Interface mutations in a minibinder against a bacterial abasic site processing protein

Target, a bacterial abasic site processing protein: MCTRYALEKDLPELKDIIDAASRSRLVQKFIDTHARPFITYGEIRPTDIVSVLAPNPKGERCAYPMQWGFLSKDNKRTLFNARMETAGVKPTFKDAWKSHRCIIPASYYYEWQHFKSPDGKEKTGDKFAIQPAGLTVTWLCGLYRIEDGYPVFVVLTKDPTKELSKIHDRMPLILPTDKIDDWISPSSDPEEIARYALEDMVIEKAES

Starting design, a 69-residue minibinder: MFSLAHLSVDELMELSLAAYEKVGGGSPAFFTEVLEEFIRDSRAAGRKTVSPESFVEYYREKLEEARRQ

In silico complex, binder last:
Amino acid sequence: MCTRYALEKDLPELKDIIDAASRSRLVQKFIDTHARPFITYGEIRPTDIVSVLAPNPKGERCAYPMQWGFLSKDNKRTLFNARMETAGVKPTFKDAWKSHRCIIPASYYYEWQHFKSPDGKEKTGDKFAIQPAGLTVTWLCGLYRIEDGYPVFVVLTKDPTKELSKIHDRMPLILPTDKIDDWISPSSDPEEIARYALEDMVIEKAES
Amino acid sequence: MFSLAHLSVDELMELSLAAYEKVGGGSPAFFTEVLEEFIRDSRAAGRKTVSPESFVEYYREKLEEARRQ
């Protein structure tokens, strides 16, 4: 699953987005009610509260703090990803797929190689840092909703490229910069915009 | 009044907080489902806008219905 990404400091485009989200009155509400900080830098994990792009009331791109994870219907687990192939029909995701799409800005994401050992047990291999070729910001696609009065998100996944399938059986849905406003617009067709998914990745072995 | 063609994070939060403050009750999962249902029902009814007051009344009714079952 795609459950780790990085926010590097000294990247001006990310800094501007993160600074904008940090000024939201939601930041103090998250601190007060969830006892969790807004995370601006480093390795991002499920349940973290981070900067996410979504439309404001005027339909313009705006940065909001959101918590990573949808609560499952039975309240017993948290969902961190949604498969784009079925998000439009799954009860948990279908309304957000239609009307509440977001962008999660990242420097790059992490993935661990998974394989079966000769005894049939699942094993975790090397960690890789992955980002689209030619971009300084990785624009991850997601879905959001309001839980308990606060915005939460999940990251969308798709089938991997042949190269990435050697690492993991899913990859995040990543868009070029000129498609992110279309992606978050509720009037857009998400299936049409998703066809612009970036697949040419730089893959580097990362330290654990 | 908020446009149903485009509900922002800000507007969805305002609907949610109004219902929590004026009605309360229900589990987080129930609340999430009722908000999503409200939006779907409002669109199906041909409405172009919604308001916090309209969601407060909708949520109150749904909570009372759930308590009768």
């Amino acid at each position: 699953m795609c459950t780790r990404y990085a926010l590097e400091k000294d990247l001006p485009e990310l800094k501007d987005i993160i600074d904008a989200a940090s000024r939201s009155r939601l930041v103090q509400k998250f601190i007060d009610t969830h006892a969790r900080p807004f995370i601006t830098y480093g390795e991002i994990r499920p349940t973290d509260i981070v900067s996410v792009l979504a439309p404001n009331p005027k339909g313009e791109r705006c940065a909001y703090p959101m918590q990573w994870g949808f609560l499952s219907k039975d309240n017993k687990r948290t969902l961190f990803n949604a498969r784009m192939e079925t998000a439009g029909v799954k009860p948990t995701f279908k309304d957000a797929w239609k009307s509440h799409r977001c962008i999660i800005p990242a420097s790059y994401y992490y993935e661990w190689q998974h394989f079966k050992s000769p005894d049939g047990k699942e094993k975790t291999g090397d960690k890789f840092a992955i980002q689209p070729a030619g971009l300084t910001v990785t624009w991850l696609c997601g879905l959001y909703r309001i839980e308990d009065g606060y915005p939460v998100f999940v990251v969308l996944t798709k089938d991997p490229t042949k190269e990435l399938s050697k690492i993991h059986d899913r990859m995040p849905l990543i868009l070029p910069t000129d498609k992110i406003d279309d992606w978050i617009s509720p009037s857009s067709d998400p299936e049409e915009i998703a066809r612009y998914a970036l697949e040419d990745m730089v893959i580097e072995k990362a330290e654990s | 009044m908020f446009s149903l063609a485009h509900l922002s994070v800000d507007e969805l939060m305002e609907l949610s907080l109004a219902a929590y403050e004026k009605v309360g009750g229900g589990s987080p999962a129930f609340f999430t489902e009722v908000l999503e249902e409200f939006i779907r029902d409002s669109r199906a009814a041909g409405r172009k806008t919604v308001s916090p007051e309209s969601f407060v009344e909708y949520y109150r009714e749904k909570l009372e219905e759930a308590r009768r079952q």

The binder's first helix lies against a largely nonpolar target surface that includes Leu26, Tyr64, Tyr144, Ile146 and Pro151. Its second helix reaches target Asp95, Arg145 and Ile146, and both helices meet the target loop bearing Asp148. All structures and effects on binding are computed rather than measured. Mutations always refer to the binder, and each round is built on, and compared with, the best design so far.

1. The first round tests p.Leu35Glu+p.Glu36Met in the second helix, where Leu35 rests against target Ile146 and Glu36 lies near the like-charged target Asp95. Predicted binding is reduced, and the starting design stays. The variant cannot be placed reliably; a carboxylate beside Ile146 may cost more than any relief of repulsion returns.

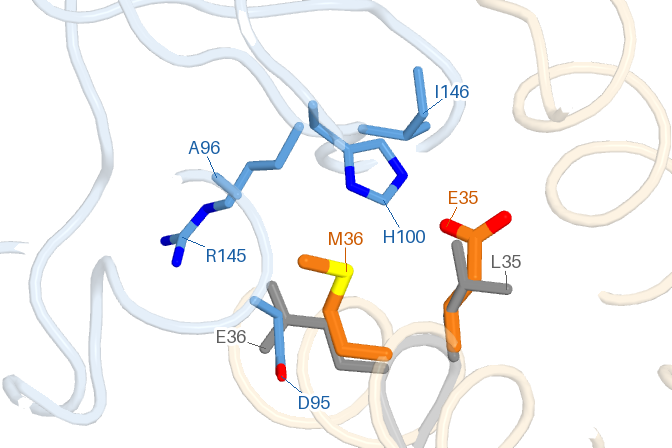
Mutations p.Leu35Glu+p.Glu36Met near target Asp95 and Ile146, with old side chains gray, new ones orange and target residues blue. These views use one predicted model apiece and draw its polar contacts as dashes; some don't hold up in repeat predictions, and the text doesn't count them.

2. Mutation p.Leu7Tyr alters a loop residue that only grazes target His100 and Tyr144. It is predicted to weaken binding and is dropped. No dependable binding geometry emerges, and the leucine's marginal contacts do not explain the loss.

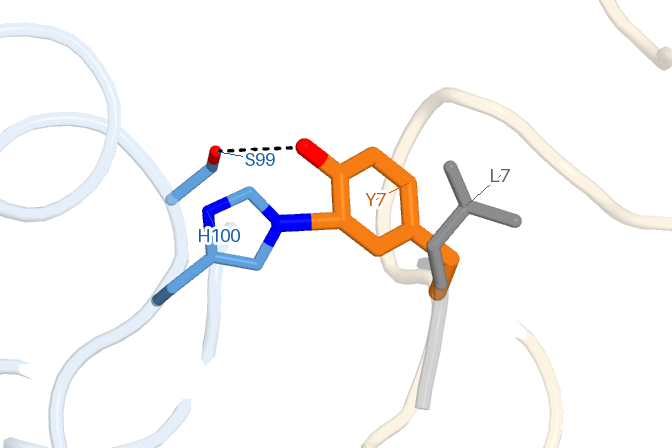
Mutation p.Leu7Tyr beside target Ser99 and His100.

3. In p.Val9Ala+p.Leu12Ile, two first-helix residues change: Val9, nestled among target Tyr64, Tyr144 and Pro151, and Leu12, which meets target His100 and Ile146. Predicted affinity decreases sharply, so neither mutation is kept. The complex is uncertain, but alanine may underfill the site, and β-branched isoleucine may fit differently from leucine.

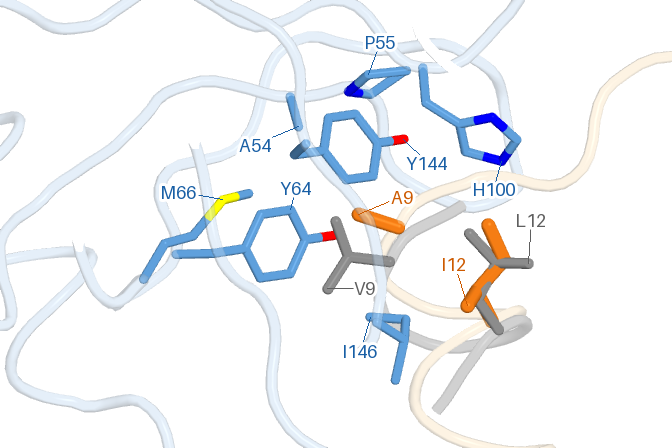
Mutations p.Val9Ala+p.Leu12Ile with target Tyr64, His100, Tyr144 and Ile146.

4. Mutation p.Leu35Lys changes only the second-helix leucine lying against target Ile146. The variant comes out behind in the prediction and is set aside, with no trustworthy placement. Together with round 1, this suggests that the position prefers a hydrophobic side chain to either charge.

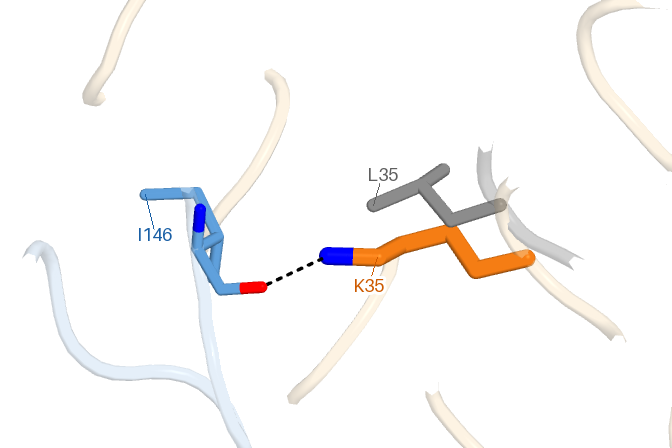
Mutation p.Leu35Lys next to target Ile146.

5. The pair p.Val9Leu+p.Leu12Tyr enlarges the valine facing target Tyr64, Tyr144 and Pro151 and the leucine facing target His100 and Ile146. It is predicted to impair binding severely and is discarded. The binder's orientation is unresolved; crowding is plausible, though it cannot be assigned to either mutation.

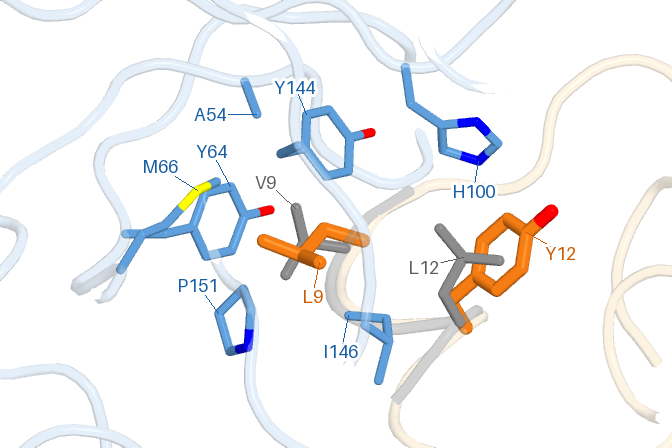
Mutations p.Val9Leu+p.Leu12Tyr among target Tyr64, His100, Tyr144, Ile146 and Pro151.

6. In p.Asp10Ala+p.Glu11Phe, two first-helix acids are replaced. Asp10 contacts target Pro57 and Tyr64 and hydrogen-bonds to the latter, whereas Glu11 only brushes Pro57. Predicted binding is greatly reduced, and the pair is dropped. Without a reliable complex, loss of the hydrogen bond is one possible cause and an exposed phenylalanine another.

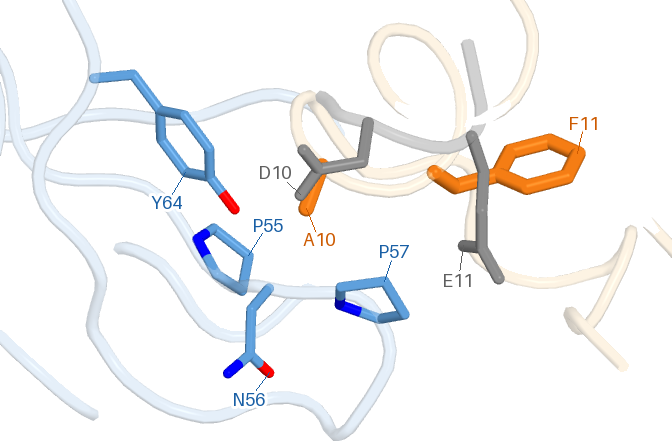
Mutations p.Asp10Ala+p.Glu11Phe near target Pro57 and Tyr64.

7. Mutation p.Leu12Lys introduces a charge where leucine lies against target His100 and Ile146. Predicted affinity decreases, so leucine stays. The lysine's contacts cannot be established, but stripping water from its amino group at a nonpolar surface is probably costly. Rounds 3 and 5 are also compatible with a preference for leucine.

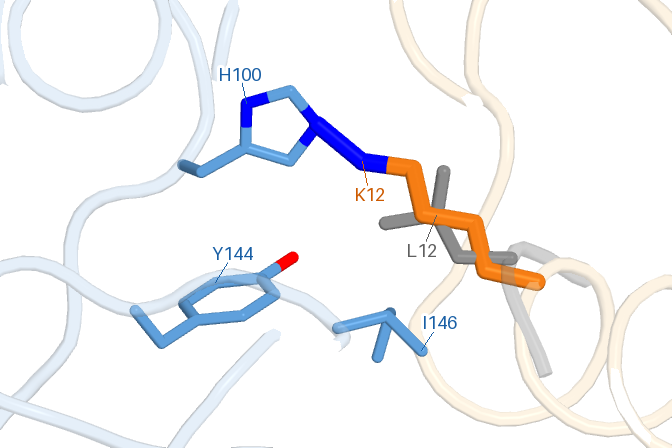
Mutation p.Leu12Lys with target His100, Tyr144 and Ile146.

8. The pair p.Val9Met+p.Arg40Tyr replaces the valine beside target Tyr64, Tyr144 and Pro151 and a second-helix arginine salt-bridged to target Asp95. It comes out far behind in the prediction and is not retained. No convincing bound arrangement results; the longer methionine, the missing ion pair or both could be responsible.

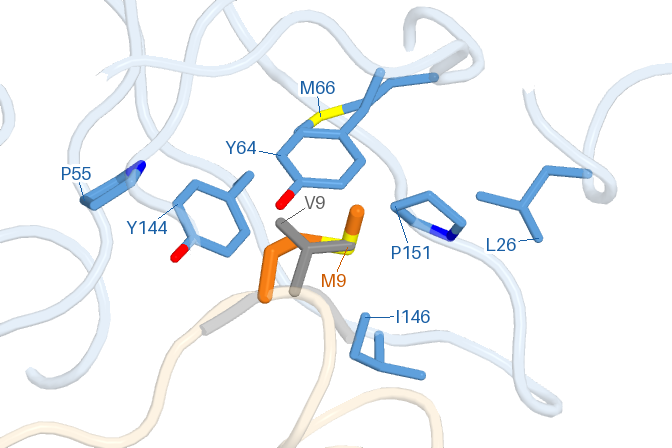
Mutation p.Val9Met among target Tyr64, Tyr144 and Pro151.

9. Mutation p.Val9Trp, made alone, puts an indole where valine meets target Tyr64, Tyr144 and Pro151. It is predicted to weaken binding greatly, and valine stays. The placement is again doubtful. Tryptophan is probably too bulky, and the variants at this position collectively suggest a site closely matched to valine's size and shape.

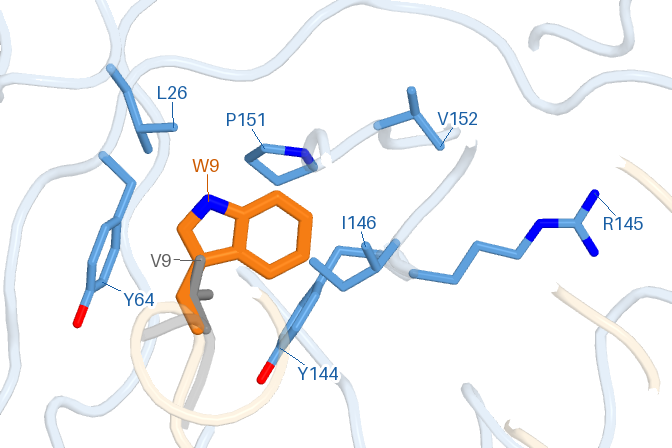
Mutation p.Val9Trp, overlaid on the earlier design's pose, with target Tyr64, Tyr144 and Pro151.

10. In p.Ser8Ile+p.Met13Asn, the loop serine adjoining target Asn56 and Pro57 changes along with the first-helix methionine touching target Leu26 and Pro151. Predicted binding is reduced, and both mutations are dropped. The new contacts are uncertain. Asparagine may sacrifice hydrophobic packing, while isoleucine may cap the start of the helix less well than serine.

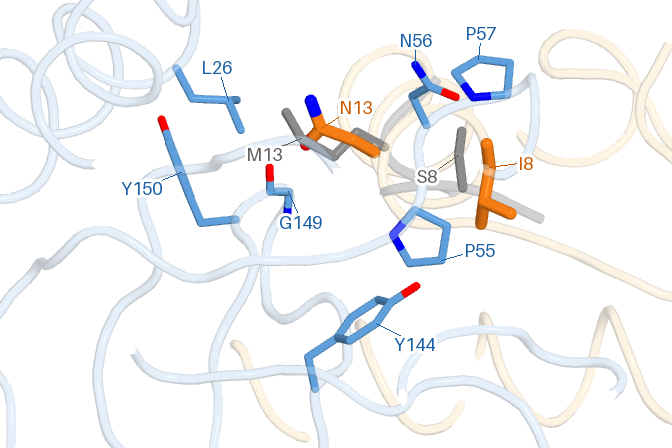
Mutations p.Ser8Ile+p.Met13Asn near target Leu26, Asn56 and Pro57.

11. Mutation p.Pro28Tyr replaces a second-helix proline resting on target Asp148. It is predicted to impair binding and is not kept. The complex is poorly defined, but proline's compactness or rigidity may help seat the helix beside this target loop.

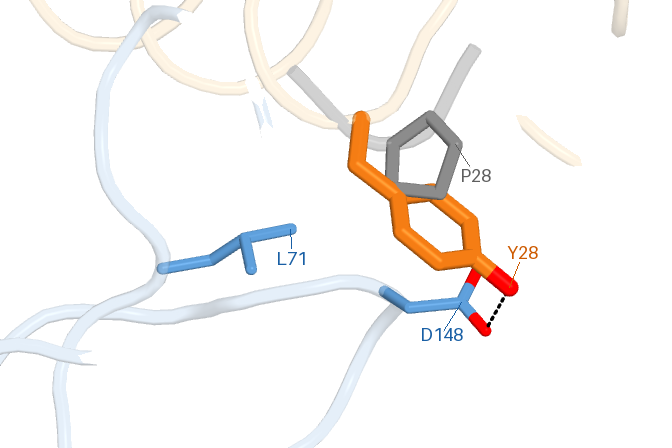
Mutation p.Pro28Tyr with target Leu71 and Asp148.

12. Mutation p.Tyr20Lys replaces a first-helix tyrosine that touches and hydrogen-bonds to target Asp148. Predicted affinity increases, making this the best design so far. Lys20 keeps the contact and forms a salt bridge with Asp148, while binder Leu17 settles against target Gly149. A positive charge probably complements this acidic loop better than a neutral hydroxyl does.

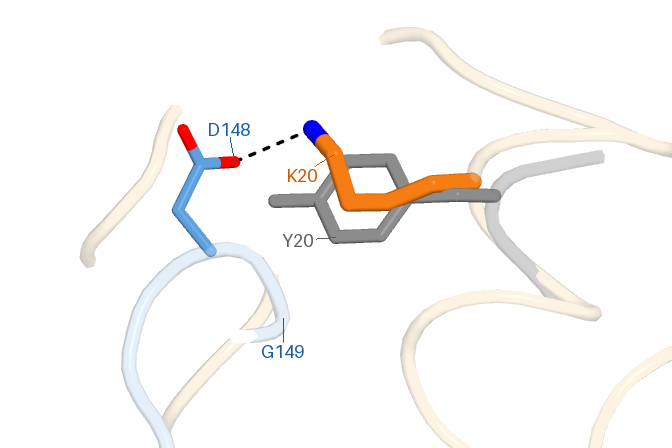
Mutation p.Tyr20Lys beside target Asp148 and Gly149.

13. The pair p.Ser16Lys+p.Thr32Ile affects both helices: Ser16 hydrogen-bonds to the backbone of target Gly149, and Thr32 leans on target Arg145. Predicted binding is much reduced, so the round 12 design stands. The variant has no credible placement. Lysine may not fit so close to the target backbone, and isoleucine removes a hydroxyl, but their effects are not separated.

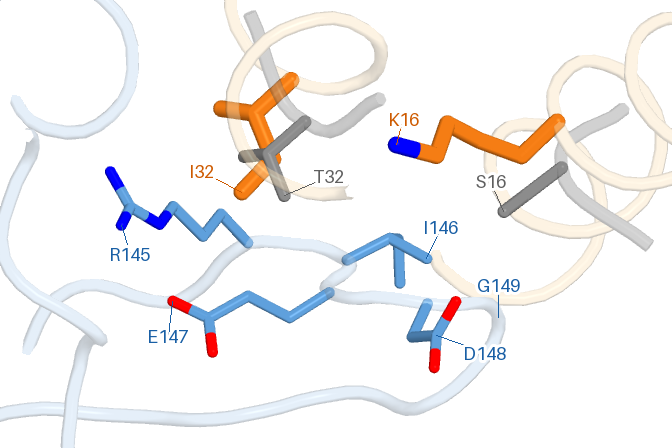
Mutations p.Ser16Lys+p.Thr32Ile along target Arg145 to Gly149.

14. In p.Asp10Glu+p.Phe31Leu, the acid contacting target Pro57 and Tyr64 is lengthened, and a second-helix phenylalanine with no persistent target contact is made smaller. The pair is predicted to strengthen binding greatly and is carried forward. Glu10 keeps both contacts and the Tyr64 hydrogen bond, and Leu31 just reaches target Asp148. Elsewhere, binder Glu21 gains a salt bridge to target Lys29, and binder Arg43 a hydrogen bond to target Ser99. The local contacts explain little; the helices may seat differently, with neither mutation individually creditable.

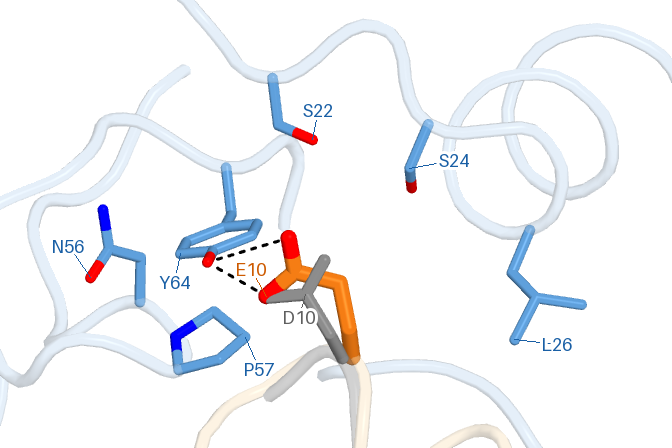
Mutation p.Asp10Glu with target Ser22, Ser24, Pro57 and Tyr64.

15. The pair p.Ala29Ile+p.Arg43Asp lies in the second helix, where Ala29 skims target Lys73 and Asn75 and Arg43 hydrogen-bonds to target Ser99. Predicted binding is improved, and both mutations are kept. Ile29 lightly touches target Leu71, Ser72, Lys73, Asn75 and Arg145, while Asp43 grazes target Lys98. Binder Thr32 gains contact with target Glu147, and binder Arg40 loses its packing against target Asp95 but retains the salt bridge. Fuller surface coverage or a favorable charge near Lys98 may contribute, although such faint contacts leave the cause open.

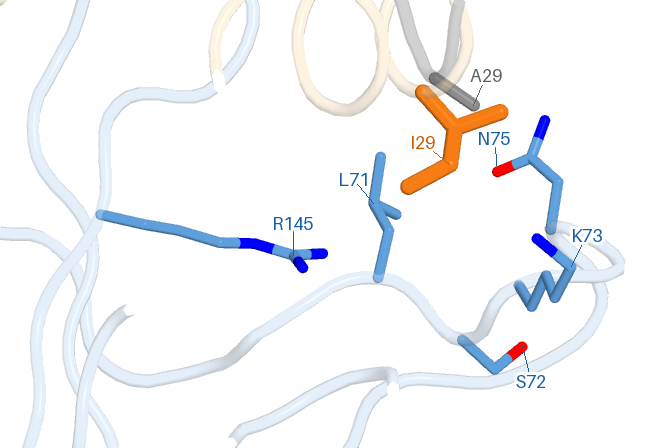
Mutation p.Ala29Ile near target Leu71, Ser72, Lys73, Asn75 and Arg145.

16. Mutation p.Glu21Tyr replaces the first-helix glutamate salt-bridged to target Lys29. Predicted binding is essentially unchanged, and glutamate is retained. Tyr21 finds no lasting partner, and binder Thr32 loses contact with target Glu147. The salt bridge therefore seems to add little, perhaps because water screens it.

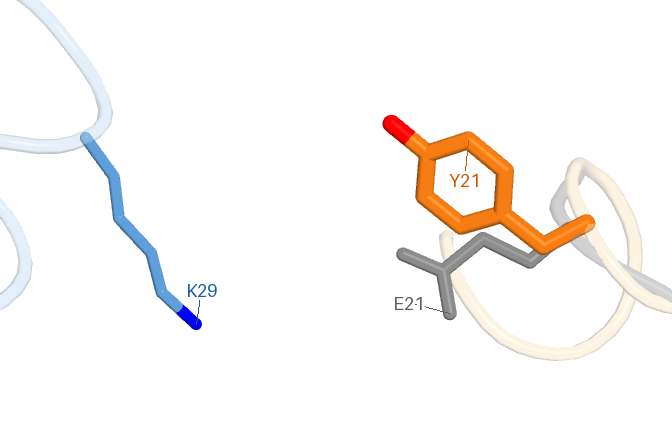
Mutation p.Glu21Tyr beside target Lys29.

The best design overall is that of round 15, which carries p.Asp10Glu+p.Tyr20Lys+p.Ala29Ile+p.Phe31Leu+p.Arg43Asp. It comes out far ahead of the starting design in the prediction, with a confidently modelled interface.

Final design: MFSLAHLSVEELMELSLAAKEKVGGGSPIFLTEVLEEFIRDSDAAGRKTVSPESFVEYYREKLEEARRQ

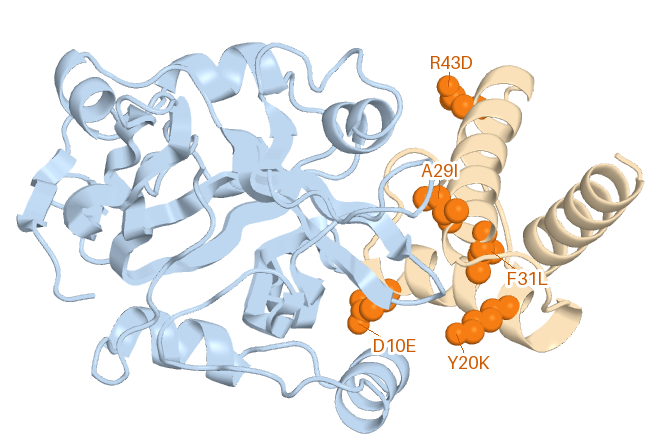
The final complex, with the target pale blue, the binder pale orange and side chains that differ from the start as orange spheres.

Against this target, the predictions favor a closely fitted hydrophobic center: binder Val9 against target Tyr64, Tyr144 and Pro151, and binder Leu12 and Leu35 against target Ile146. At target Asp148, they favor a positive side chain at binder position 20 and a compact proline at 28. Paired mutations give less direct support to binder Met13 against target Leu26, a small hydrogen-bonding Ser16 at target Gly149, and Arg40 opposite target Asp95. Binder Glu10, hydrogen-bonded to target Tyr64, is favored together with binder Leu31, as is binder Ile29 with Asp43, whereas the salt bridge from binder Glu21 appears dispensable. In the binder, the predictions argue against charge at positions 12 and 35, tyrosine at 7 and 28, and above all a bulky replacement for Val9.